# Side-chain swaps in a minibinder against a bacterial CheW-like domain-containing protein

Target: MNQLLPFKLGTEVYALELPEIQEVVENPQIHDLPGAPETLAGAIAFHGRIVPVVDLPLLLGFPAGNRFDRLIVLSDRHGPMALWIDQMCPIMTLNLTHEILSQSSSEADCIRGVLNCQGEIISLLDIDQLQAKLEQLCAGTGG

Starting binder: MKKLKELEKYMKELAEEKGESSSAVKSFYEFLKKNIGNIEDIKSLEFFLKLMIKIFANEMGLDEEEVEKLKEMQKEVVEEVKEEKEQ

Structure prediction before any mutation:
């Protein structure tokens, strides 16, 4: 059995597995990074880590949502990033092996799988693709 | 942190050579200076520094040689932090 943290980006539901998450942080003190692309909201120092803060809805092409008051800090083994999101959803328990409809290979979407949970489509976030996309945006297209 | 200061100095010199502001370098340095002594996760520091170098290199239009020097200096900062943790 697997535990997921679902969250919304716009009207769509995404999820991470709980082992991919270190902590959800309230009211973080984000340090501005002048010159960074707007999808990089800043950086935080958190429990001996220094991580960039990603405006995840903006990075994936969703409209800006409500004001964020929480960050999802990814575990140090899965990704040195913190994610702003539009809305948190309650934790789910399910069997990923049985519930996965397909694996996604689209790098533009940063999705590693899609679930159908009682009629709700949930996209599993691909942290490696997300990290690569952030690095690409920071480097520009041919500076 | 001797290596961090060297990195900041070189980045400021590059910005001046390109006729650009160095205020972003100052902001980056102050954030790191405040927090680098408390780092436990070296991989997070490495990733953060790589991102900052990519941003800076893009903004300044750095050539390949300048980027490679920044990468070497970034590695030196990481090694300095590792060595201090072992003390």

All structures and binding effects here were predicted, and experiments might show otherwise.

## The contact faces of helices 2 and 3

The variant p.Ile55Tyr came out far behind the starting design in the prediction. In binder helix 3, Ile55 had packed on the target's Ala36, Pro37 and Cys138. Tyrosine also reached target Leu40, but the backbone hydrogen bond to Cys138 disappeared, as did those from binder Ser27 to target His31. The ring may have been too bulky to seat without disturbing the interface.

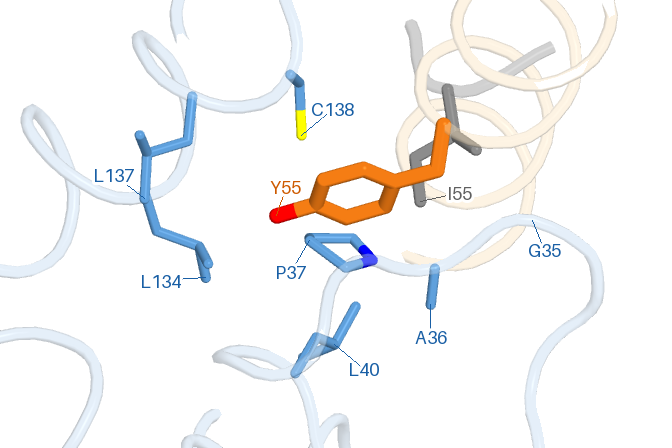
The p.Ile55Tyr swap near target Ala36, Pro37, Leu40 and Cys138, with the old side chain gray, the new one orange and target residues blue. In every panel, a dashed line is a polar contact in that particular model; the description keeps to bonds found in a majority of the models.

With p.Phe31His, the prediction also fell far behind. Phe31, in binder helix 2, had lain against the target's His31, Ala43, Ile44 and Ile50, and the variant could not be placed reliably. A smaller, polar ring probably suited this largely hydrophobic patch poorly.

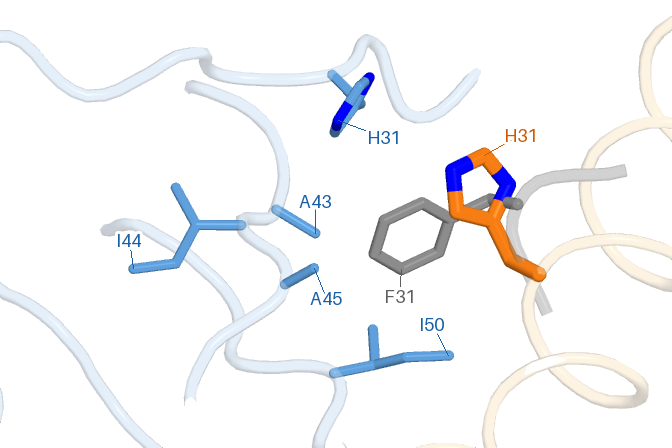
The p.Phe31His swap beside target His31, Ala43, Ile44 and Ile50.

The p.Ser44Thr variant finished far behind as well. Ser44, in binder helix 3, had touched target Arg49 and hydrogen-bonded to the backbone of target Ile50. Threonine met target Pro80 instead, the binder shifted, and its Glu40 lost a backbone bond to target Gly48. Even an added methyl group seemed too much for this space.

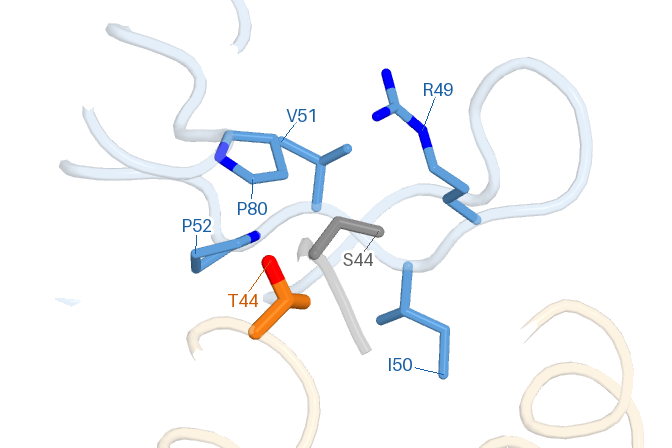
The p.Ser44Thr swap near target Arg49, Ile50 and Pro80.

The prediction put p.Phe31Gly/p.Phe47Tyr far behind, with no dependable placement. Glycine removed the binder's ring from the patch around target Ala43 and can destabilize a helix. Tyrosine added a hydroxyl where Phe47, in helix 3, had packed on the target's Pro52, Pro80, Gln131, Leu134 and Glu135. Either swap could have been responsible.

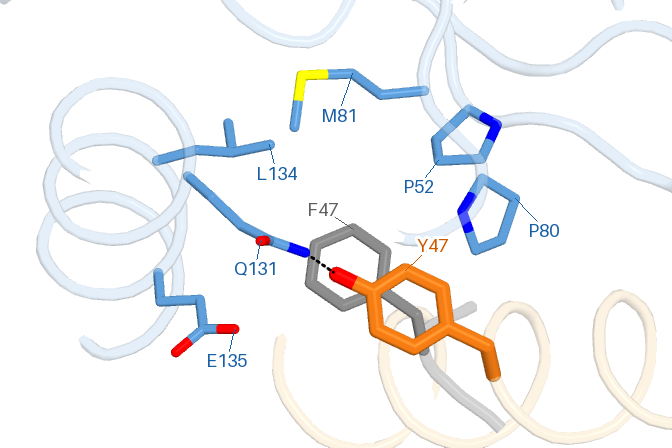
The p.Phe47Tyr swap among target Pro52, Pro80, Gln131, Leu134 and Glu135.

Next, p.Leu32Asn/p.Lys43Asn came out behind. Binder position 32 only grazed target Ile50 before and after, and position 43 held no lasting contact. Binder Ser27 lost its backbone bond to target His31, but the contacts explained little. Asparagine's weak preference for helices may have mattered.

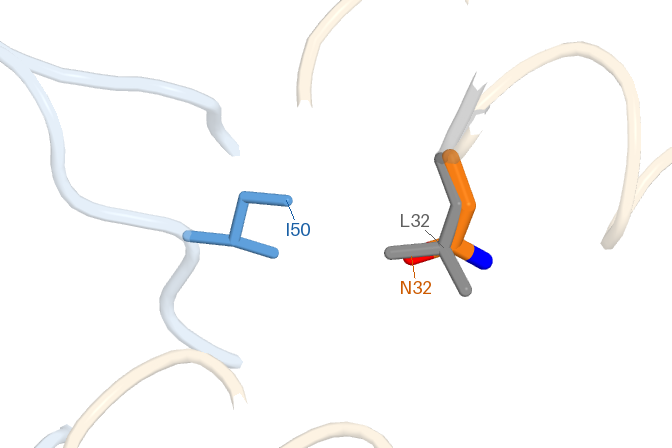
The p.Leu32Asn swap beside target Ile50.

## The connecting loop and its flanking helices

The p.Asp41Ser variant came out ahead in the prediction and became the incumbent. Asp41, in the binder's loop, had formed a salt bridge with target Arg49 while sitting close to the equally negative target Asp76. Serine gave up the bridge and hydrogen-bonded to Asp76, keeping the packing on Arg49 and the backbone bond to target Gly48. Binder Lys43 also gained a bond to the Asp76 backbone. Replacing repulsion with a hydrogen bond apparently outweighed the lost ion pair.

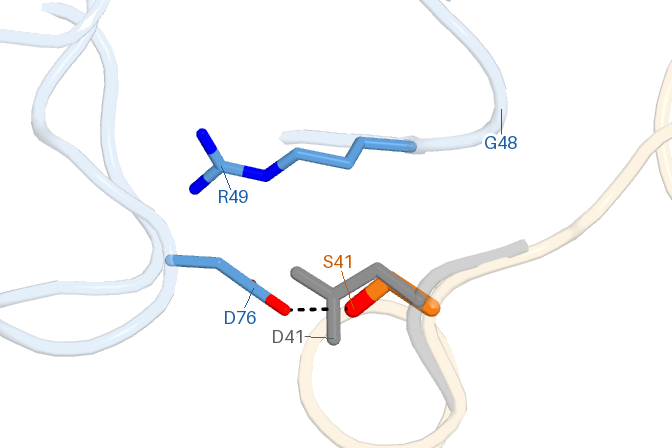
The p.Asp41Ser swap with target Gly48, Arg49 and Asp76.

Far behind the new incumbent came p.Leu32Gln/p.Ser41Asp. Binder Gln32, like leucine, merely brushed target Ile50. Aspartate restored both the salt bridge to target Arg49 and the repulsion from target Asp76. This agreed with the previous result, although glutamine may have added to the loss.

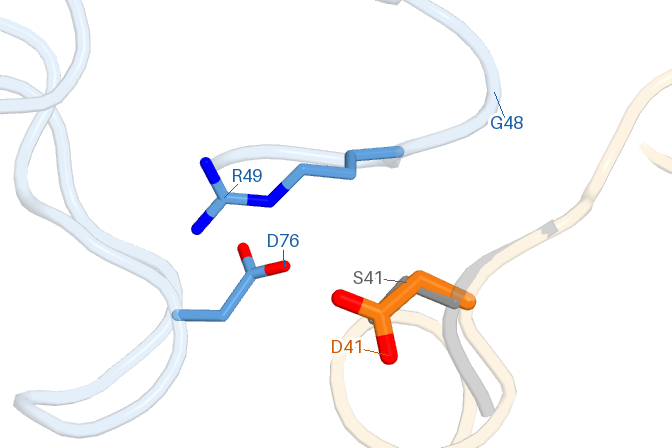
The p.Ser41Asp swap with target Gly48, Arg49 and Asp76.

The pair p.Leu32Ile/p.Ile39Lys also landed far behind. Binder Ile32 made fuller contact with target Ile50, but loop position 39 stopped packing there, its lysine only skimming the target's His47 and Gly48. Losing that hydrophobic cover was a plausible cause, though neither swap was tested alone.

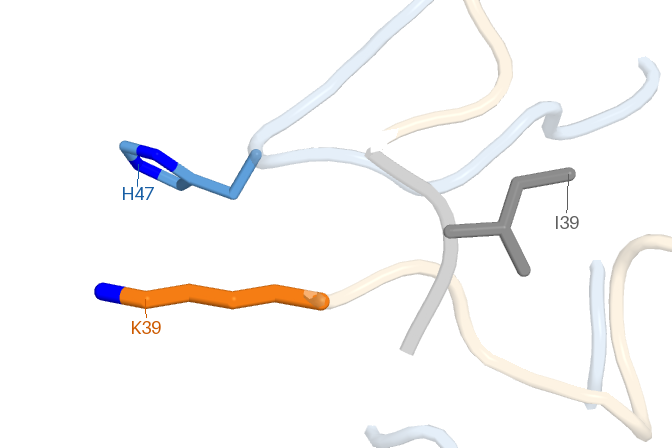
The p.Ile39Lys swap near target His47, with the old binder laid onto the new pose.

For p.Ser44Tyr/p.Lys50Gln, the predicted result was again far behind. Tyrosine lost serine's contacts with target Arg49 and Ile50 and scarcely reached target Pro80. Glutamine, in binder helix 3, gave up a salt bridge to target Glu135. The binder moved, and its Ser41 let go of target Asp76. Crowding at position 44 would fit the threonine result, but the lost charge could also have counted.

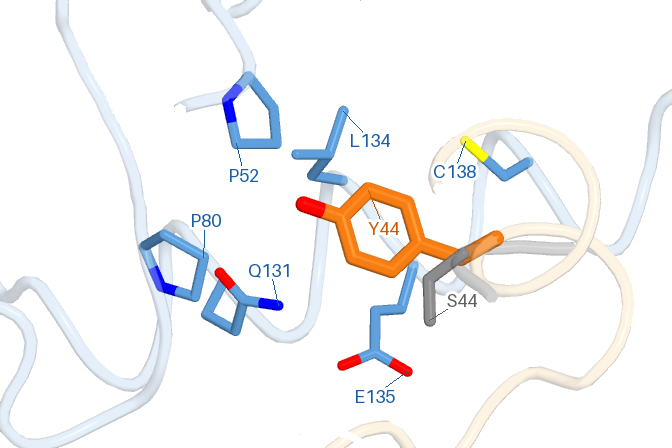
The p.Ser44Tyr swap with target Pro52, Pro80 and Glu135, the old binder laid onto the new pose.

The p.Phe47His/p.Phe48Val variant trailed far behind. Of binder Phe47's broad footprint, histidine kept only target Pro80, while valine at position 48 held target Ile50 but lost Ala43. The binder shifted, probably because the smaller side chains no longer filled the hydrophobic center of the interface.

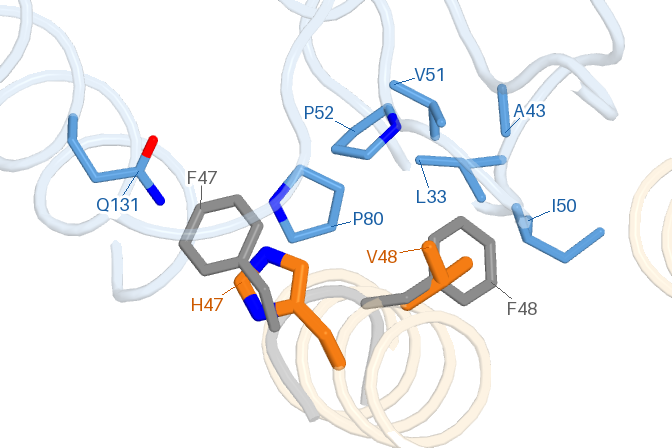
The p.Phe47His/p.Phe48Val swaps near target Ala43, Ile50, Pro52 and Pro80.

On its own, p.Ser41Gln came out behind. The binder's glutamine kept the contacts with target Gly48 and Arg49 but made no hydrogen bond to target Asp76. Removing the negative charge thus seemed only part of serine's advantage, and its short hydroxyl probably sat at the right distance.

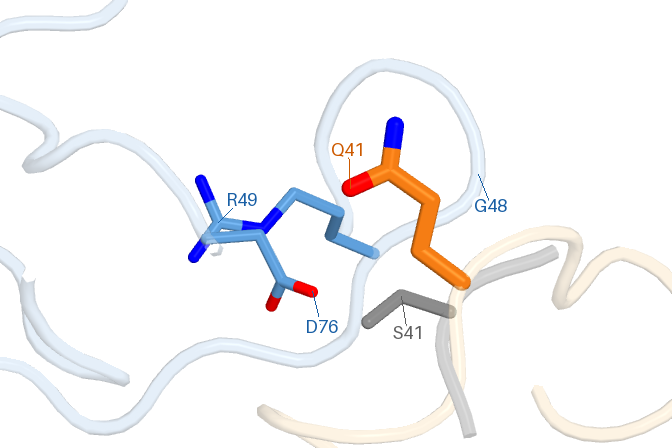
The p.Ser41Gln swap with target Gly48, Arg49 and Asp76.

The prediction left p.Ser27Val/p.Asn38Gln about level, so the incumbent stayed. In binder helix 2, valine kept contact with target Pro34 but lost Leu33 and the backbone bond to His31. Binder position 38 still only brushed target Gly48. Meanwhile binder Ser44 traded its bond to the target's Ile50 backbone for bonds to Arg49 and Asp76, so gains and losses may have cancelled.

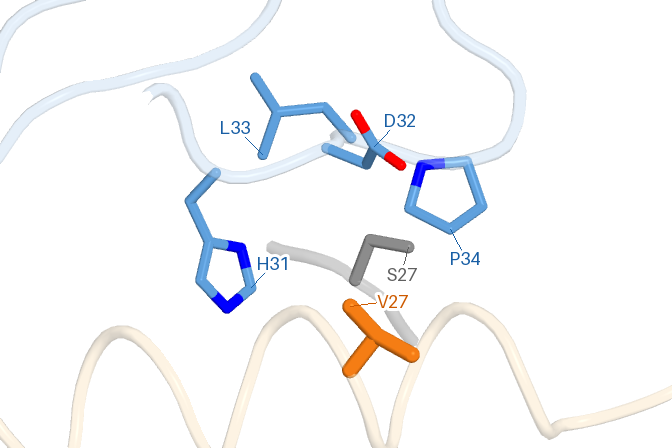
The p.Ser27Val swap beside target His31, Leu33 and Pro34.

The p.Asn38Gln/p.Phe47Trp variant fell behind. Binder Gln38 again made only a glancing contact with target Gly48. Tryptophan kept the target's Pro52 and Pro80 and gained Ile50, but left Gln131, Leu134 and Glu135. Since Gln38 had also appeared in a level variant, losing contact with that target helix was the likelier cause.

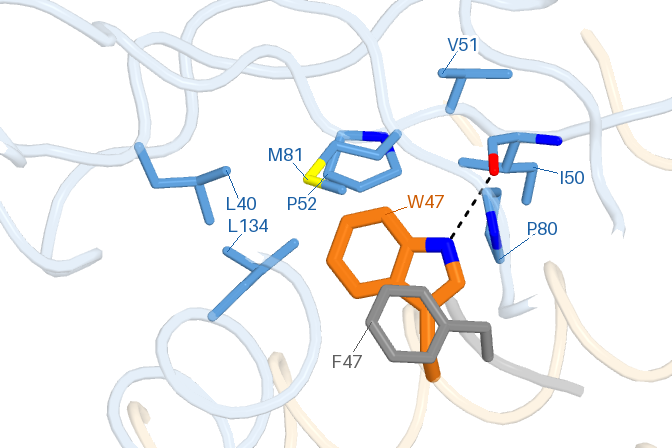
The p.Phe47Trp swap near target Ile50, Pro52, Pro80 and Leu134.

With p.Ser44Gln/p.Phe48Tyr, the design came out far behind and had no trustworthy pose. Glutamine enlarged the binder's small residue beside target Arg49, and tyrosine added a hydroxyl to the ring that had packed on target Ala43 and Ile50. Crowding or a buried polar group could each have done the damage.

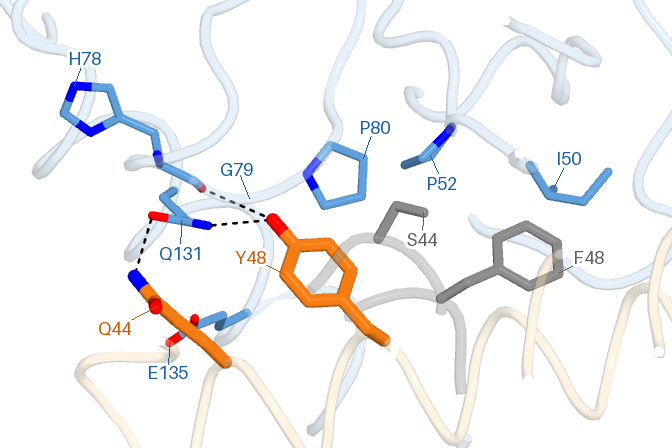
The p.Ser44Gln/p.Phe48Tyr swaps with target Ile50, Pro52 and Pro80.

Little separated p.Glu40Thr/p.Lys71Glu from the incumbent, which was retained. Threonine in the binder's loop lost packing on target Gly48 but kept the backbone bond, suggesting that the main chain mattered more here. Position 71, in binder helix 4, had no persistent target contact with either charge.

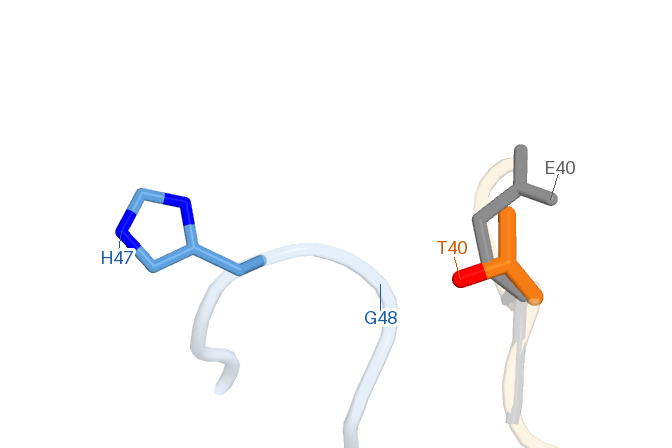
The p.Glu40Thr swap beside target His47 and Gly48.

## Around the target's Pro34 loop, Ile50 strand and Cys138 helix

The p.Ser27Asn/p.Phe28Tyr variant came out ahead in the prediction, and both helix 2 swaps joined Ser41 in the incumbent. Binder Asn27 gave up target Leu33 but packed on and hydrogen-bonded to target His31, still touching Pro34. Binder Phe28 had rested on target Leu33, whereas tyrosine also packed on Pro34 and bonded to its backbone. Binder Ala24 lost its own backbone bond to Pro34. Polar groups able to reach this loop probably helped, but the credit could not be divided between the swaps.

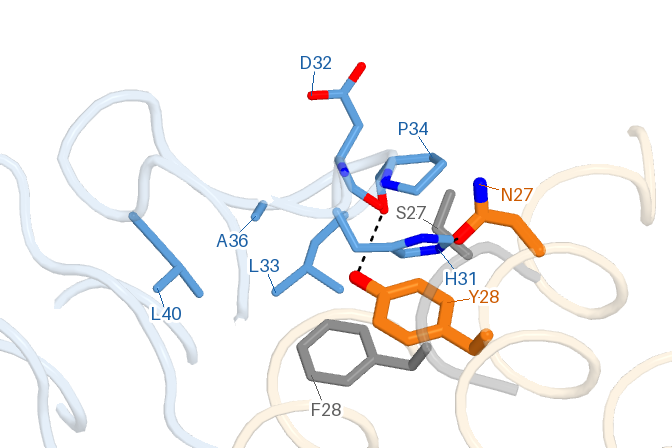
The p.Ser27Asn/p.Phe28Tyr swaps along target His31, Leu33 and Pro34.

The prediction placed p.Glu40Lys/p.Leu51Pro far behind and found no convincing complex. Binder Leu51 had packed on the target's Pro52, Leu134, Glu135 and Cys138, and proline would be expected to lose that packing and kink helix 3. It was the stronger suspect, although the charge reversal beside target Gly48 was not tested separately.

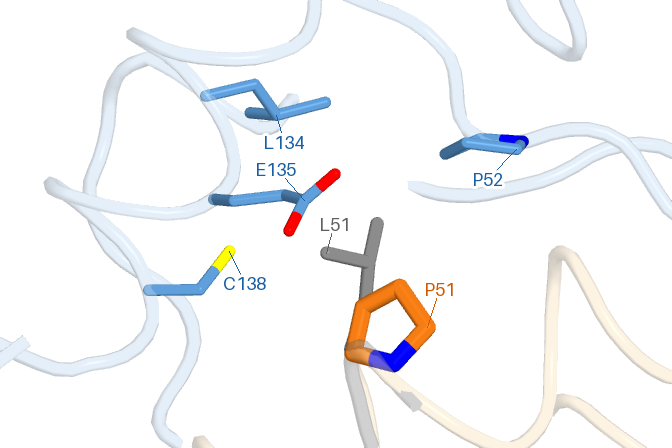
The p.Leu51Pro swap near target Pro52, Leu134, Glu135 and Cys138, with the variant laid onto the earlier design's pose.

The p.Ile39Val variant drew roughly level and was not kept. The binder's valine still packed on target Ile50, so a shorter hydrophobic side chain appeared sufficient. Elsewhere, binder Tyr28 and Ser44 lost packing on target Pro34 and Arg49, respectively, at no evident cost.

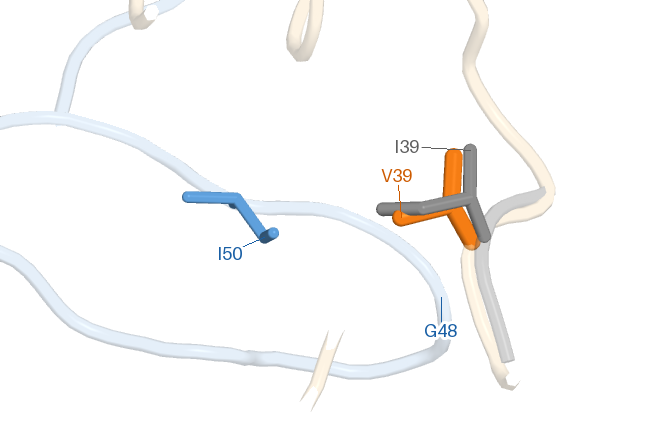
The p.Ile39Val swap beside target Gly48 and Ile50.

Likewise, p.Ile39Val/p.Asn58Arg came out about even, leaving the incumbent in place. Binder Val39 again covered target Ile50. In helix 3, Asn58 had touched target Ala139, and arginine added Gly140 and hydrogen bonds to the target backbone at Gly35, Leu137 and Cys138. These brought no clear predicted gain, perhaps because bonds at an exposed edge compete with water.

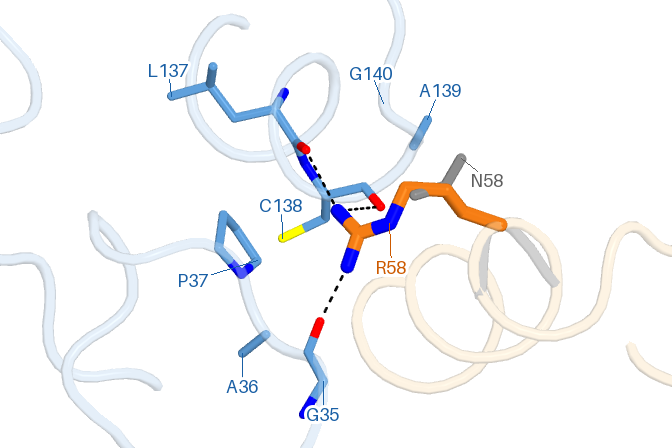
The p.Asn58Arg swap among target Gly35, Leu137, Cys138, Ala139 and Gly140.

## The interface as a whole

The best design carried p.Ser27Asn/p.Phe28Tyr/p.Asp41Ser. It came out far ahead of the start in the prediction, with a confidently modelled interface.

Final binder: MKKLKELEKYMKELAEEKGESSSAVKNYYEFLKKNIGNIESIKSLEFFLKLMIKIFANEMGLDEEEVEKLKEMQKEVVEEVKEEKEQ

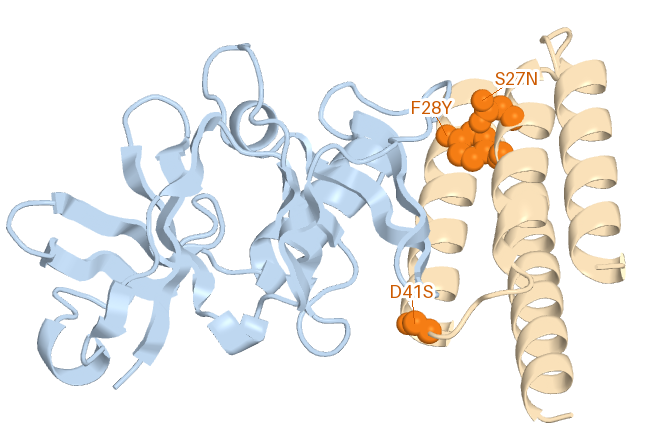
The final complex, with the target pale blue, the binder pale orange and side chains that differ from the start as orange spheres.

The predictions favored a closely fitted hydrophobic center. Binder Phe31 and Phe48 covered target Ala43 and Ile50, while Phe47 and Leu51 spanned target Pro52 and the helix bearing Leu134. Every variant that altered these residues came out behind, though only position 31 was changed alone. Binder position 55 preferred isoleucine to tyrosine, and position 39 accepted isoleucine or valine against target Ile50.

Near target Arg49 and Asp76, the predictions favored small hydrogen-bonding side chains, namely serine at binder positions 41 and 44, with the loop backbone paired to target Gly48. Along the target's His31 to Pro34 loop, they favored binder Asn27 and Tyr28 together. Binder positions 40, 58 and 71 tolerated some change without benefit. The predictions argued against a negative charge facing target Asp76 and anything larger than serine at binder position 44, and, less directly, against lysine at position 39 or helix-breaking residues in the contact helices.